# A nanobody against a DUF1643 domain-containing protein

The site on this protein from Actinomycetes posed a problem of mixed chemistry: aromatic and methionine side chains lay among charged ones, across helix, strand and loop. A binder had to cover greasy surface without stranding charges away from water. All structures and binding effects described here were computed, not measured in a laboratory.

Target: MARDAVLSPDGVYRYSLHREWCTGFFRPRWVTFVMLNPSTADAVHDDPTIRRCVAFAKALGGTGLAVVNLYAIRATPPAEAMAATDPVGPRNDHYLAMFLDMAARYDFPIIAAWGAHAQPDRVAQVLAMPGADRFTALGLTKSGAPRHPLYLPGGARPSPWPAAVGERR

Starting nanobody: EVQLVESGGGLVQAGGSLRLFCAASGFTFSDYDMAWLRQAPGKRREWVALIFSRGFILYADSVKDRFTISRDNAKNTVSLQMNSLKPEDTAIYFCARDVFAPDALWGQGTQVTVSS

Computed backbone of the complex, before any changes:
Amino acid sequence: MARDAVLSPDGVYRYSLHREWCTGFFRPRWVTFVMLNPSTADAVHDDPTIRRCVAFAKALGGTGLAVVNLYAIRATPPAEAMAATDPVGPRNDHYLAMFLDMAARYDFPIIAAWGAHAQPDRVAQVLAMPGADRFTALGLTKSGAPRHPLYLPGGARPSPWPAAVGERR
Amino acid sequence: EVQLVESGGGLVQAGGSLRLFCAASGFTFSDYDMAWLRQAPGKRREWVALIFSRGFILYADSVKDRFTISRDNAKNTVSLQMNSLKPEDTAIYFCARDVFAPDALWGQGTQVTVSS
Repeated sequence: MARDAVLSPDGVYRYSLHREWCTGFFRPRWVTFVMLNPSTADAVHDDPTIRRCVAFAKALGGTGLAVVNLYAIRATPPAEAMAATDPVGPRNDHYLAMFLDMAARYDFPIIAAWGAHAQPDRVAQVLAMPGADRFTALGLTKSGAPRHPLYLPGGARPSPWPAAVGERR
Repeated sequence: EVQLVESGGGLVQAGGSLRLFCAASGFTFSDYDMAWLRQAPGKRREWVALIFSRGFILYADSVKDRFTISRDNAKNTVSLQMNSLKPEDTAIYFCARDVFAPDALWGQGTQVTVSS
């Protein structure tokens, strides 16, 4: 069992969150979710979003999950998050790149799940990172954005996303 | 030859401390993710601390806040500082390279025994 979250010293940013539920065996298989921004979950406490991500990760045969975000700012209303001076956070691209690289190295699933409110230039930045060609989504919004886990049926399965291979051309 | 050699194990009373070392040779150490795992008598091997080449660190809940993993890429070593030891920490401790990969490399292990 492992439960962790990496926060900035002032608690303003959450760069990653981790859950490992397999005990007694190693050969972890982490399902990585890339979402919009963190809400209330931390090293100890889960929220409804994290509980939903755990359920999807278990259904995919995962031993654990990692959560990283387009924006590391910890804010519940998205408008408050987007009004911050630096919503991405100074270390966020480091954590994004690290988990994309790890997922590519170990063939871990990567699920885009940031919803329709992400800014297009930020999405483009993340899709340009090495390993981003491996993104999948469990479902799409009306506008074609990868849907947030709370708005998906429990049986949703990942498919390549964007629908064409990898990054924009 | 690619090798991992653990050291620093021994007998210690509950509440005591030990520091384990893993010396790596035969590969470009800084490129690899490293781990400490343990195997108690009659139990399956479990990871206790992970340290990734890019710096991410994760601990099992059973050792969190008591154990500290670190690496020194200049000396090709990974270390495990174990504080506030408990009898349930008694195990053979193994250093591993790329524990998530099918071709993971293992050391021979070092015994840690914590008496009550």

Numbering is sequential along each chain, with no antibody scheme. Each round substituted nanobody residues in the template, the best design up to that point.

## The binding loops and the target's Trp30 face

In round 1, L50F+I57A was predicted to destabilize the complex severely. CDR2 Leu50 had rested on target Trp30, while Ile57 only grazed Asp4. No reliable binding geometry emerged; crowding by the larger ring was possible but unproven.

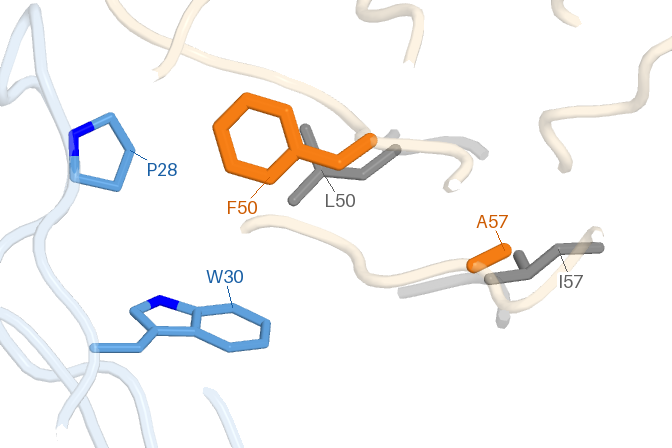
L50F+I57A near target Pro28 and Trp30, with old side chains gray, new ones orange and target residues blue. These views use one predicted model apiece and draw its polar contacts as dashes; only those that persist from model to model count as bonds in the text.

R54F+F100E+P102W, in round 2, underperformed badly in silico and could not be placed with confidence. It removed Arg54's salt bridge to target Asp101 and put a charge where CDR3 Phe100 had met target Pro28, Trp30, Tyr106 and Phe108. Either could have been costly.

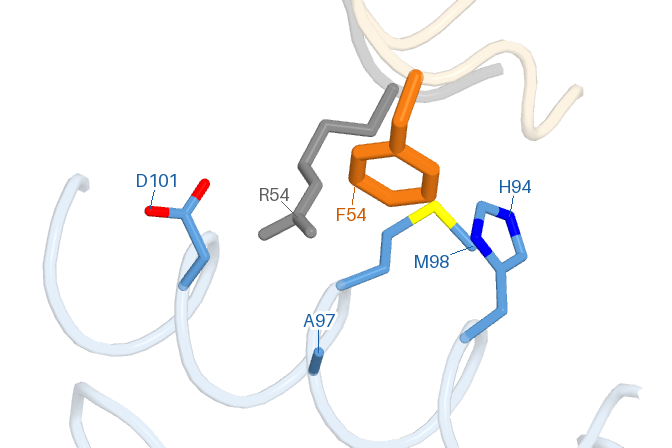
R54F laid onto the earlier pose, beside target His94, Ala97, Met98 and Asp101.

Round 3, D31R, was computed to be about neutral and was not retained. Both side chains merely brushed target Arg105, suggesting that charge mattered little at this CDR1 position.

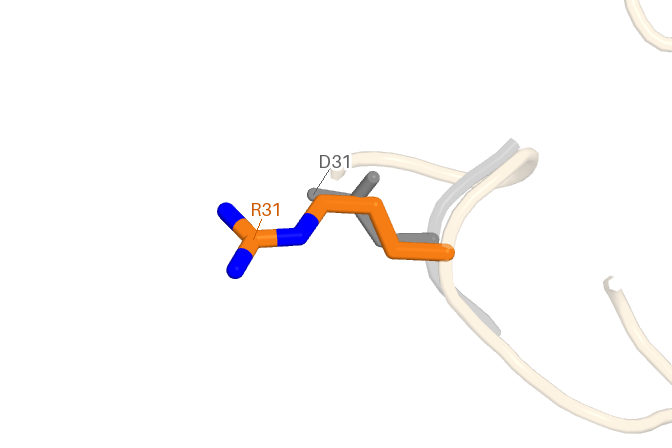
D31R, with no target residue close enough to draw.

With F52I+F56Q, round 4 was expected to give a much weaker binder. In CDR2, Phe52 had covered target Trp30 and Met102, and Phe56 had covered His18, Trp30, Met98 and Phe99. The variant had no dependable pose, perhaps because polar glutamine suited this greasy patch poorly.

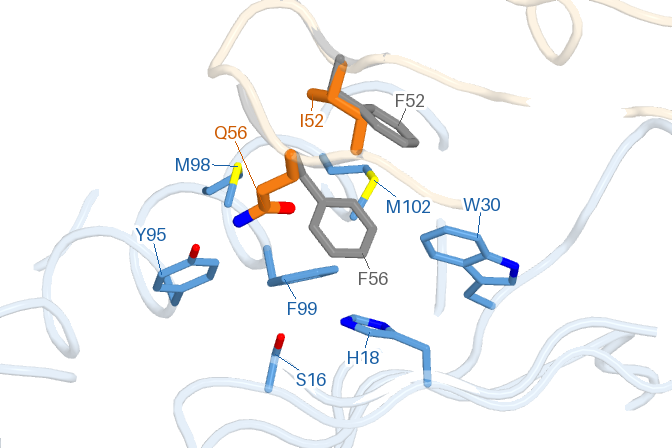
F52I+F56Q laid onto the earlier pose, near target Trp30, Met98, Phe99 and Met102.

F100I+A101L+P102W left predicted stability essentially unchanged in round 5 and was set aside. In CDR3, Ile100 lost target Trp30, and Leu101 gave up alanine's contact with Tyr106 and backbone hydrogen bond to Arg27. Trp102 settled against target Arg27, possibly compensating.

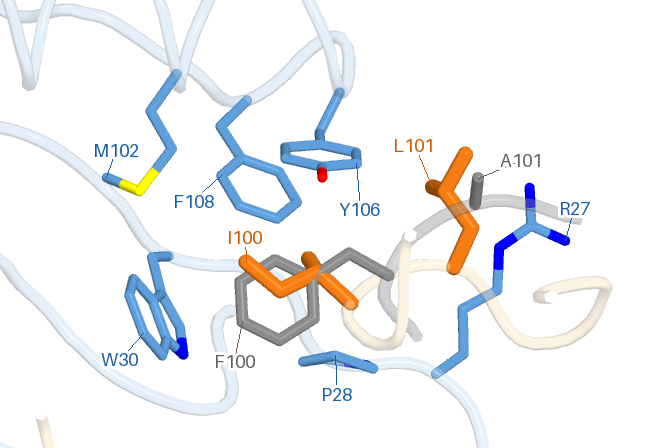
F100I+A101L near target Arg27, Pro28, Trp30, Tyr106 and Phe108.

## CDR2 between strand and helix

In round 6, L58F outperformed the template in silico and replaced it. Leucine had touched target Ala2, Asp4 and Trp30; phenylalanine kept these and also reached Arg3, His18 and Glu20. The broad ring probably covered the strands more fully.

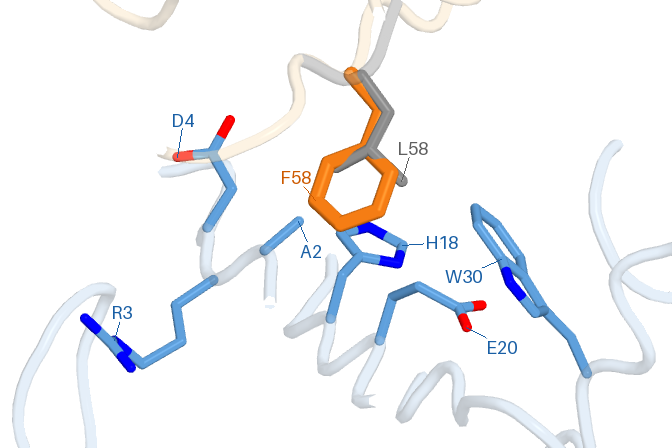
L58F beside target Ala2, Arg3, Asp4, His18, Glu20 and Trp30.

F52L+V99A was predicted to stabilize the complex in round 7 and was carried forward. Leu52 retained only target Met102 from a patch that had included Met98 and Phe99, while CDR3 position 99 stayed peripheral. Nanobody Asp33 gained packing against target Arg105 and Tyr106, so the benefit may have been indirect, and neither substitution could be credited alone.

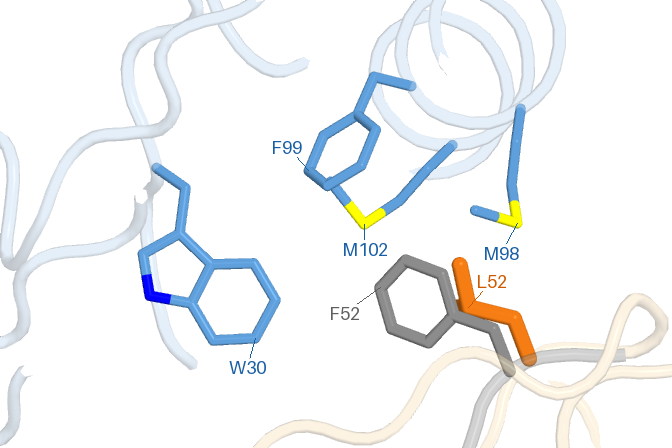
F52L near target Trp30, Met98, Phe99 and Met102.

## CDR3 and the end of the target helix

Round 8's D98W was computed to be strongly unfavorable. Asp98 had formed a salt bridge with target Arg105, whereas tryptophan only skimmed Arg105 and Tyr106. Nanobody Asp33 also lost its packing on Arg105. Bulk apparently could not replace a well-placed carboxylate.

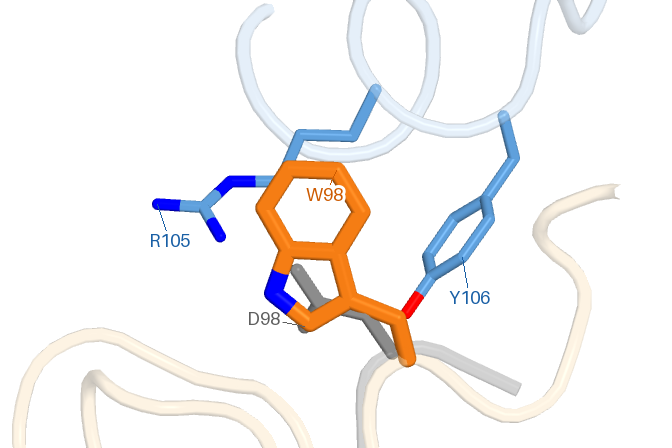
D98W beside target Arg105 and Tyr106.

A101D, in round 9, was expected to make a weaker binder. Aspartate lay against target Tyr106 as alanine had, but gained no salt bridge. The cost of partly burying a charge may have outweighed framework Arg44's new contacts with target Gly24 and Phe25.

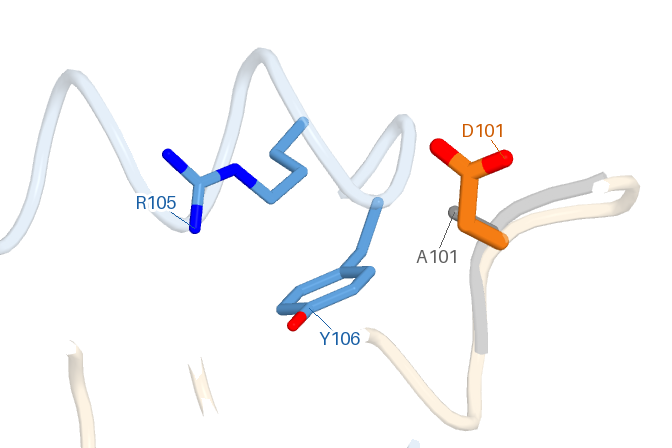
A101D near target Arg105 and Tyr106.

## CDR2 and CDR3 across the interface

In round 10, L50K+F56L+F100L underperformed in silico. The pose shifted, and Lys50 paired with target Glu20 while still touching Trp30. Leu56 lost target Val6, and Leu100 lost the backbone hydrogen bond to Arg27, although it reached Trp30, Met102 and Phe108. A new salt bridge thus did not ensure a predicted gain.

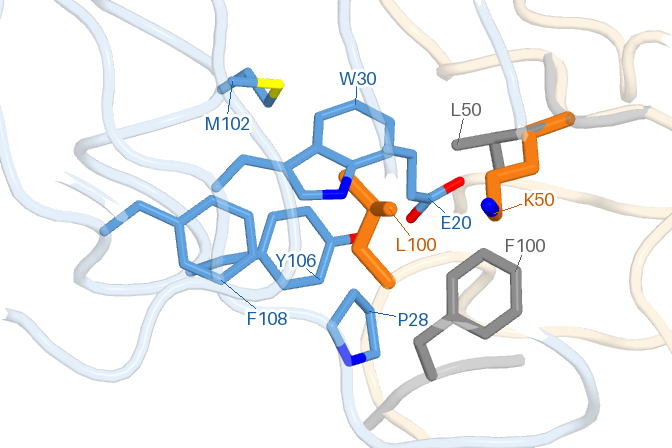
L50K+F100L near target Glu20, Trp30 and Tyr106, with the old binder laid onto the new pose.

Round 11 combined Y59V+D98N+F100L, which was predicted to destabilize the complex greatly, leaving no trustworthy pose. Tyr59 had made no lasting target contact. Asn98 lacked the charge that had paired with target Arg105, and Leu100 lacked the ring that had met Pro28 and Tyr106; their separate costs were unresolved.

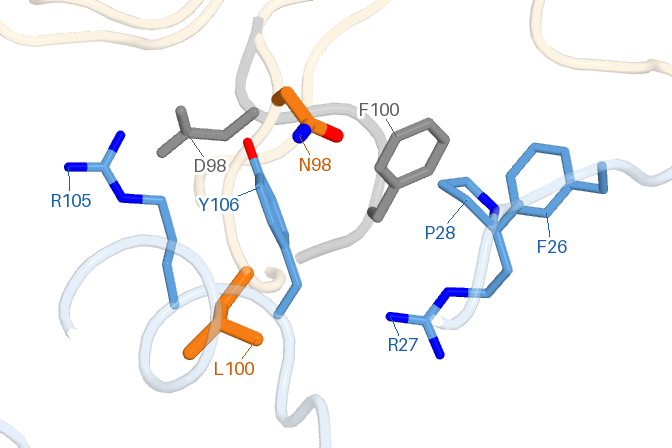
D98N+F100L laid onto the earlier pose, near target Arg27, Pro28, Arg105 and Tyr106.

F58L+D98E proved highly unfavorable in the round 12 computation. Leu58 kept target His18 and Trp30 but lost Phe99 and Met102, in keeping with the ring's advantage in round 6. Glu98 preserved the salt bridge to target Arg105 but not the packing, so side-chain length may also have mattered.

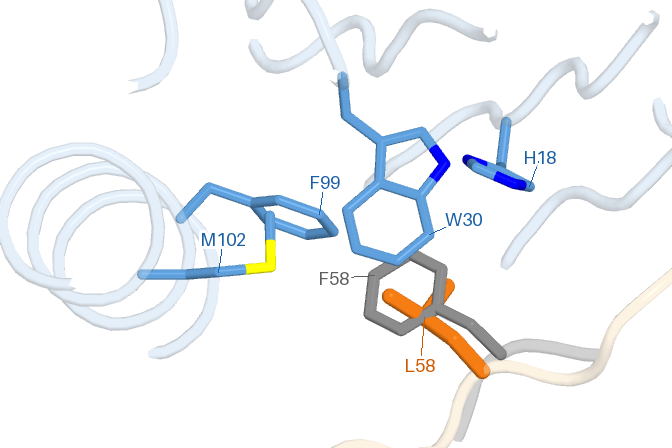
F58L near target His18, Trp30, Phe99 and Met102.

A far weaker binder was expected from L52P+S53G+F56N in round 13. Pro52 scarcely reached target Met102, Gly53 lost serine's faint contact with Arg105, and Asn56 lost Val6 and Phe99. Proline and glycine may also have altered the shape of CDR2.

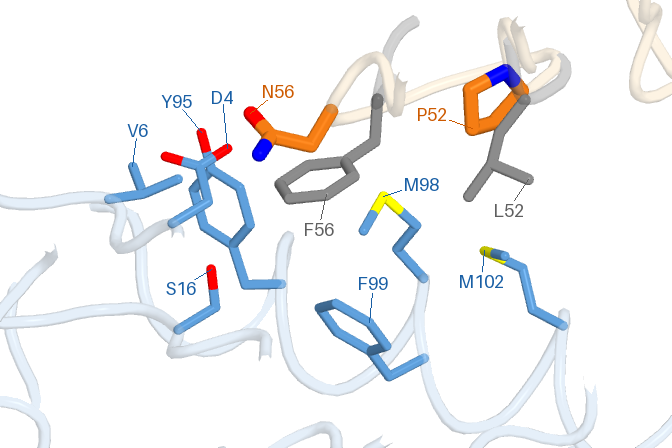
L52P+F56N near target Val6, Tyr95, Met98, Phe99 and Met102.

Alone, in round 14, F100I fell far below the template in silico. Isoleucine kept the backbone hydrogen bond to target Arg27 but traded packing there for Phe108, and framework Trp47 lost target Phe26. These modest changes did not fully explain the drop. Round 5 had tolerated isoleucine, but with another template and accompanying substitutions.

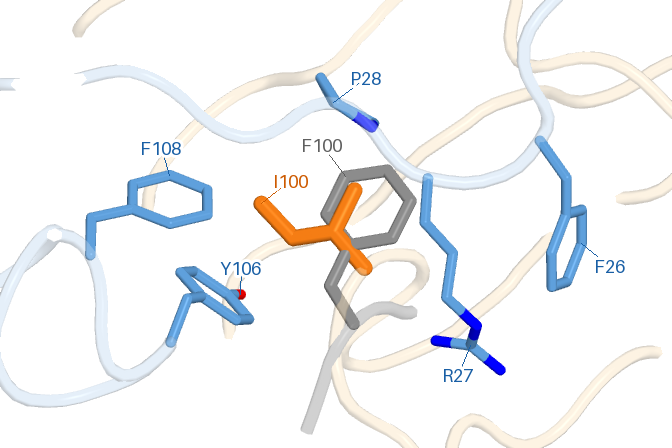
F100I near target Phe26, Arg27, Pro28, Tyr106 and Phe108.

## CDR1 and CDR2

In round 15, F29L+D31S+F56L was computed to be favorable and became the template. In CDR1, position 29 still made no persistent contact, and Ser31 only grazed target Arg105. Leu56 gave up target Val6 but held Tyr95, Met98 and Phe99, while framework Trp47 moved its backbone-to-backbone hydrogen bond from target Phe25 to Gly24. F56L had also appeared in unfavorable round 10, so its own contribution remained uncertain.

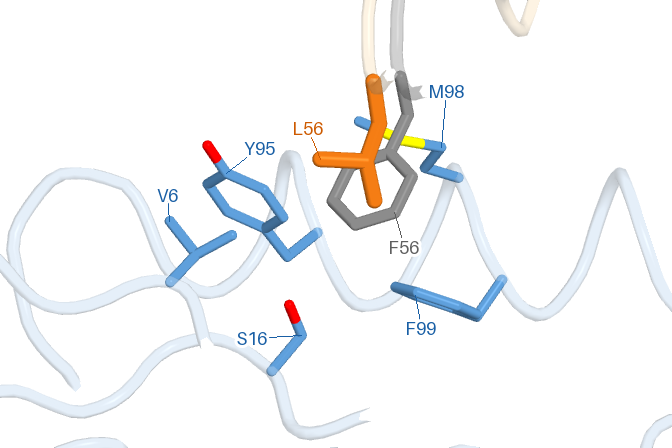
F56L near target Val6, Ser16, Tyr95, Met98 and Phe99.

## What the site favored

The best design carried F29L+D31S+F52L+F56L+L58F+V99A. It far outperformed the starting nanobody in silico, with a confidently modelled interface.

Final nanobody: EVQLVESGGGLVQAGGSLRLFCAASGFTLSSYDMAWLRQAPGKRREWVALILSRGLIFYADSVKDRFTISRDNAKNTVSLQMNSLKPEDTAIYFCARDAFAPDALWGQGTQVTVSS

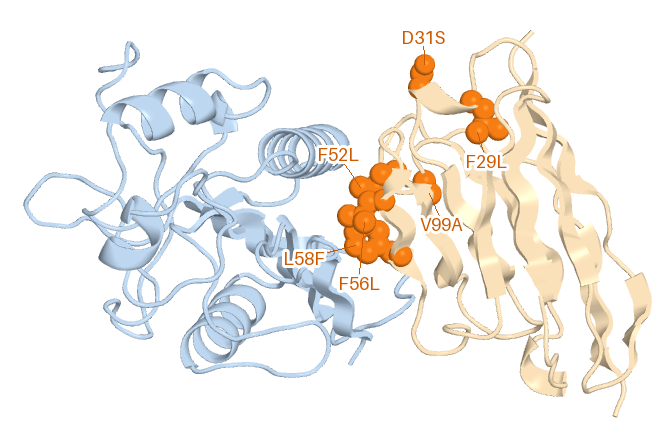
The final complex, with the target pale blue, the nanobody pale orange and substituted side chains as orange spheres.

The predictions favored a hydrophobic CDR2. Phe58 lay against target His18, Trp30 and Phe99, and was the only gain isolated by a single substitution. Leucines at 50, 52 and 56 covered target Trp30 and the helix face around Met98 and Met102. CDR3 Phe100 sat on target Pro28 and Tyr106, and framework Trp47 held the loop at Gly24 and Phe25.

Complementary charges bordered this core: nanobody Asp33 and Asp98 paired with target Arg105, and Arg54 with target Asp101. The predictions argued against bulk at nanobody position 98, an acid at 101 and isoleucine alone in place of Phe100. Polar amides at 56 also looked best avoided, although they were tested only alongside other substitutions.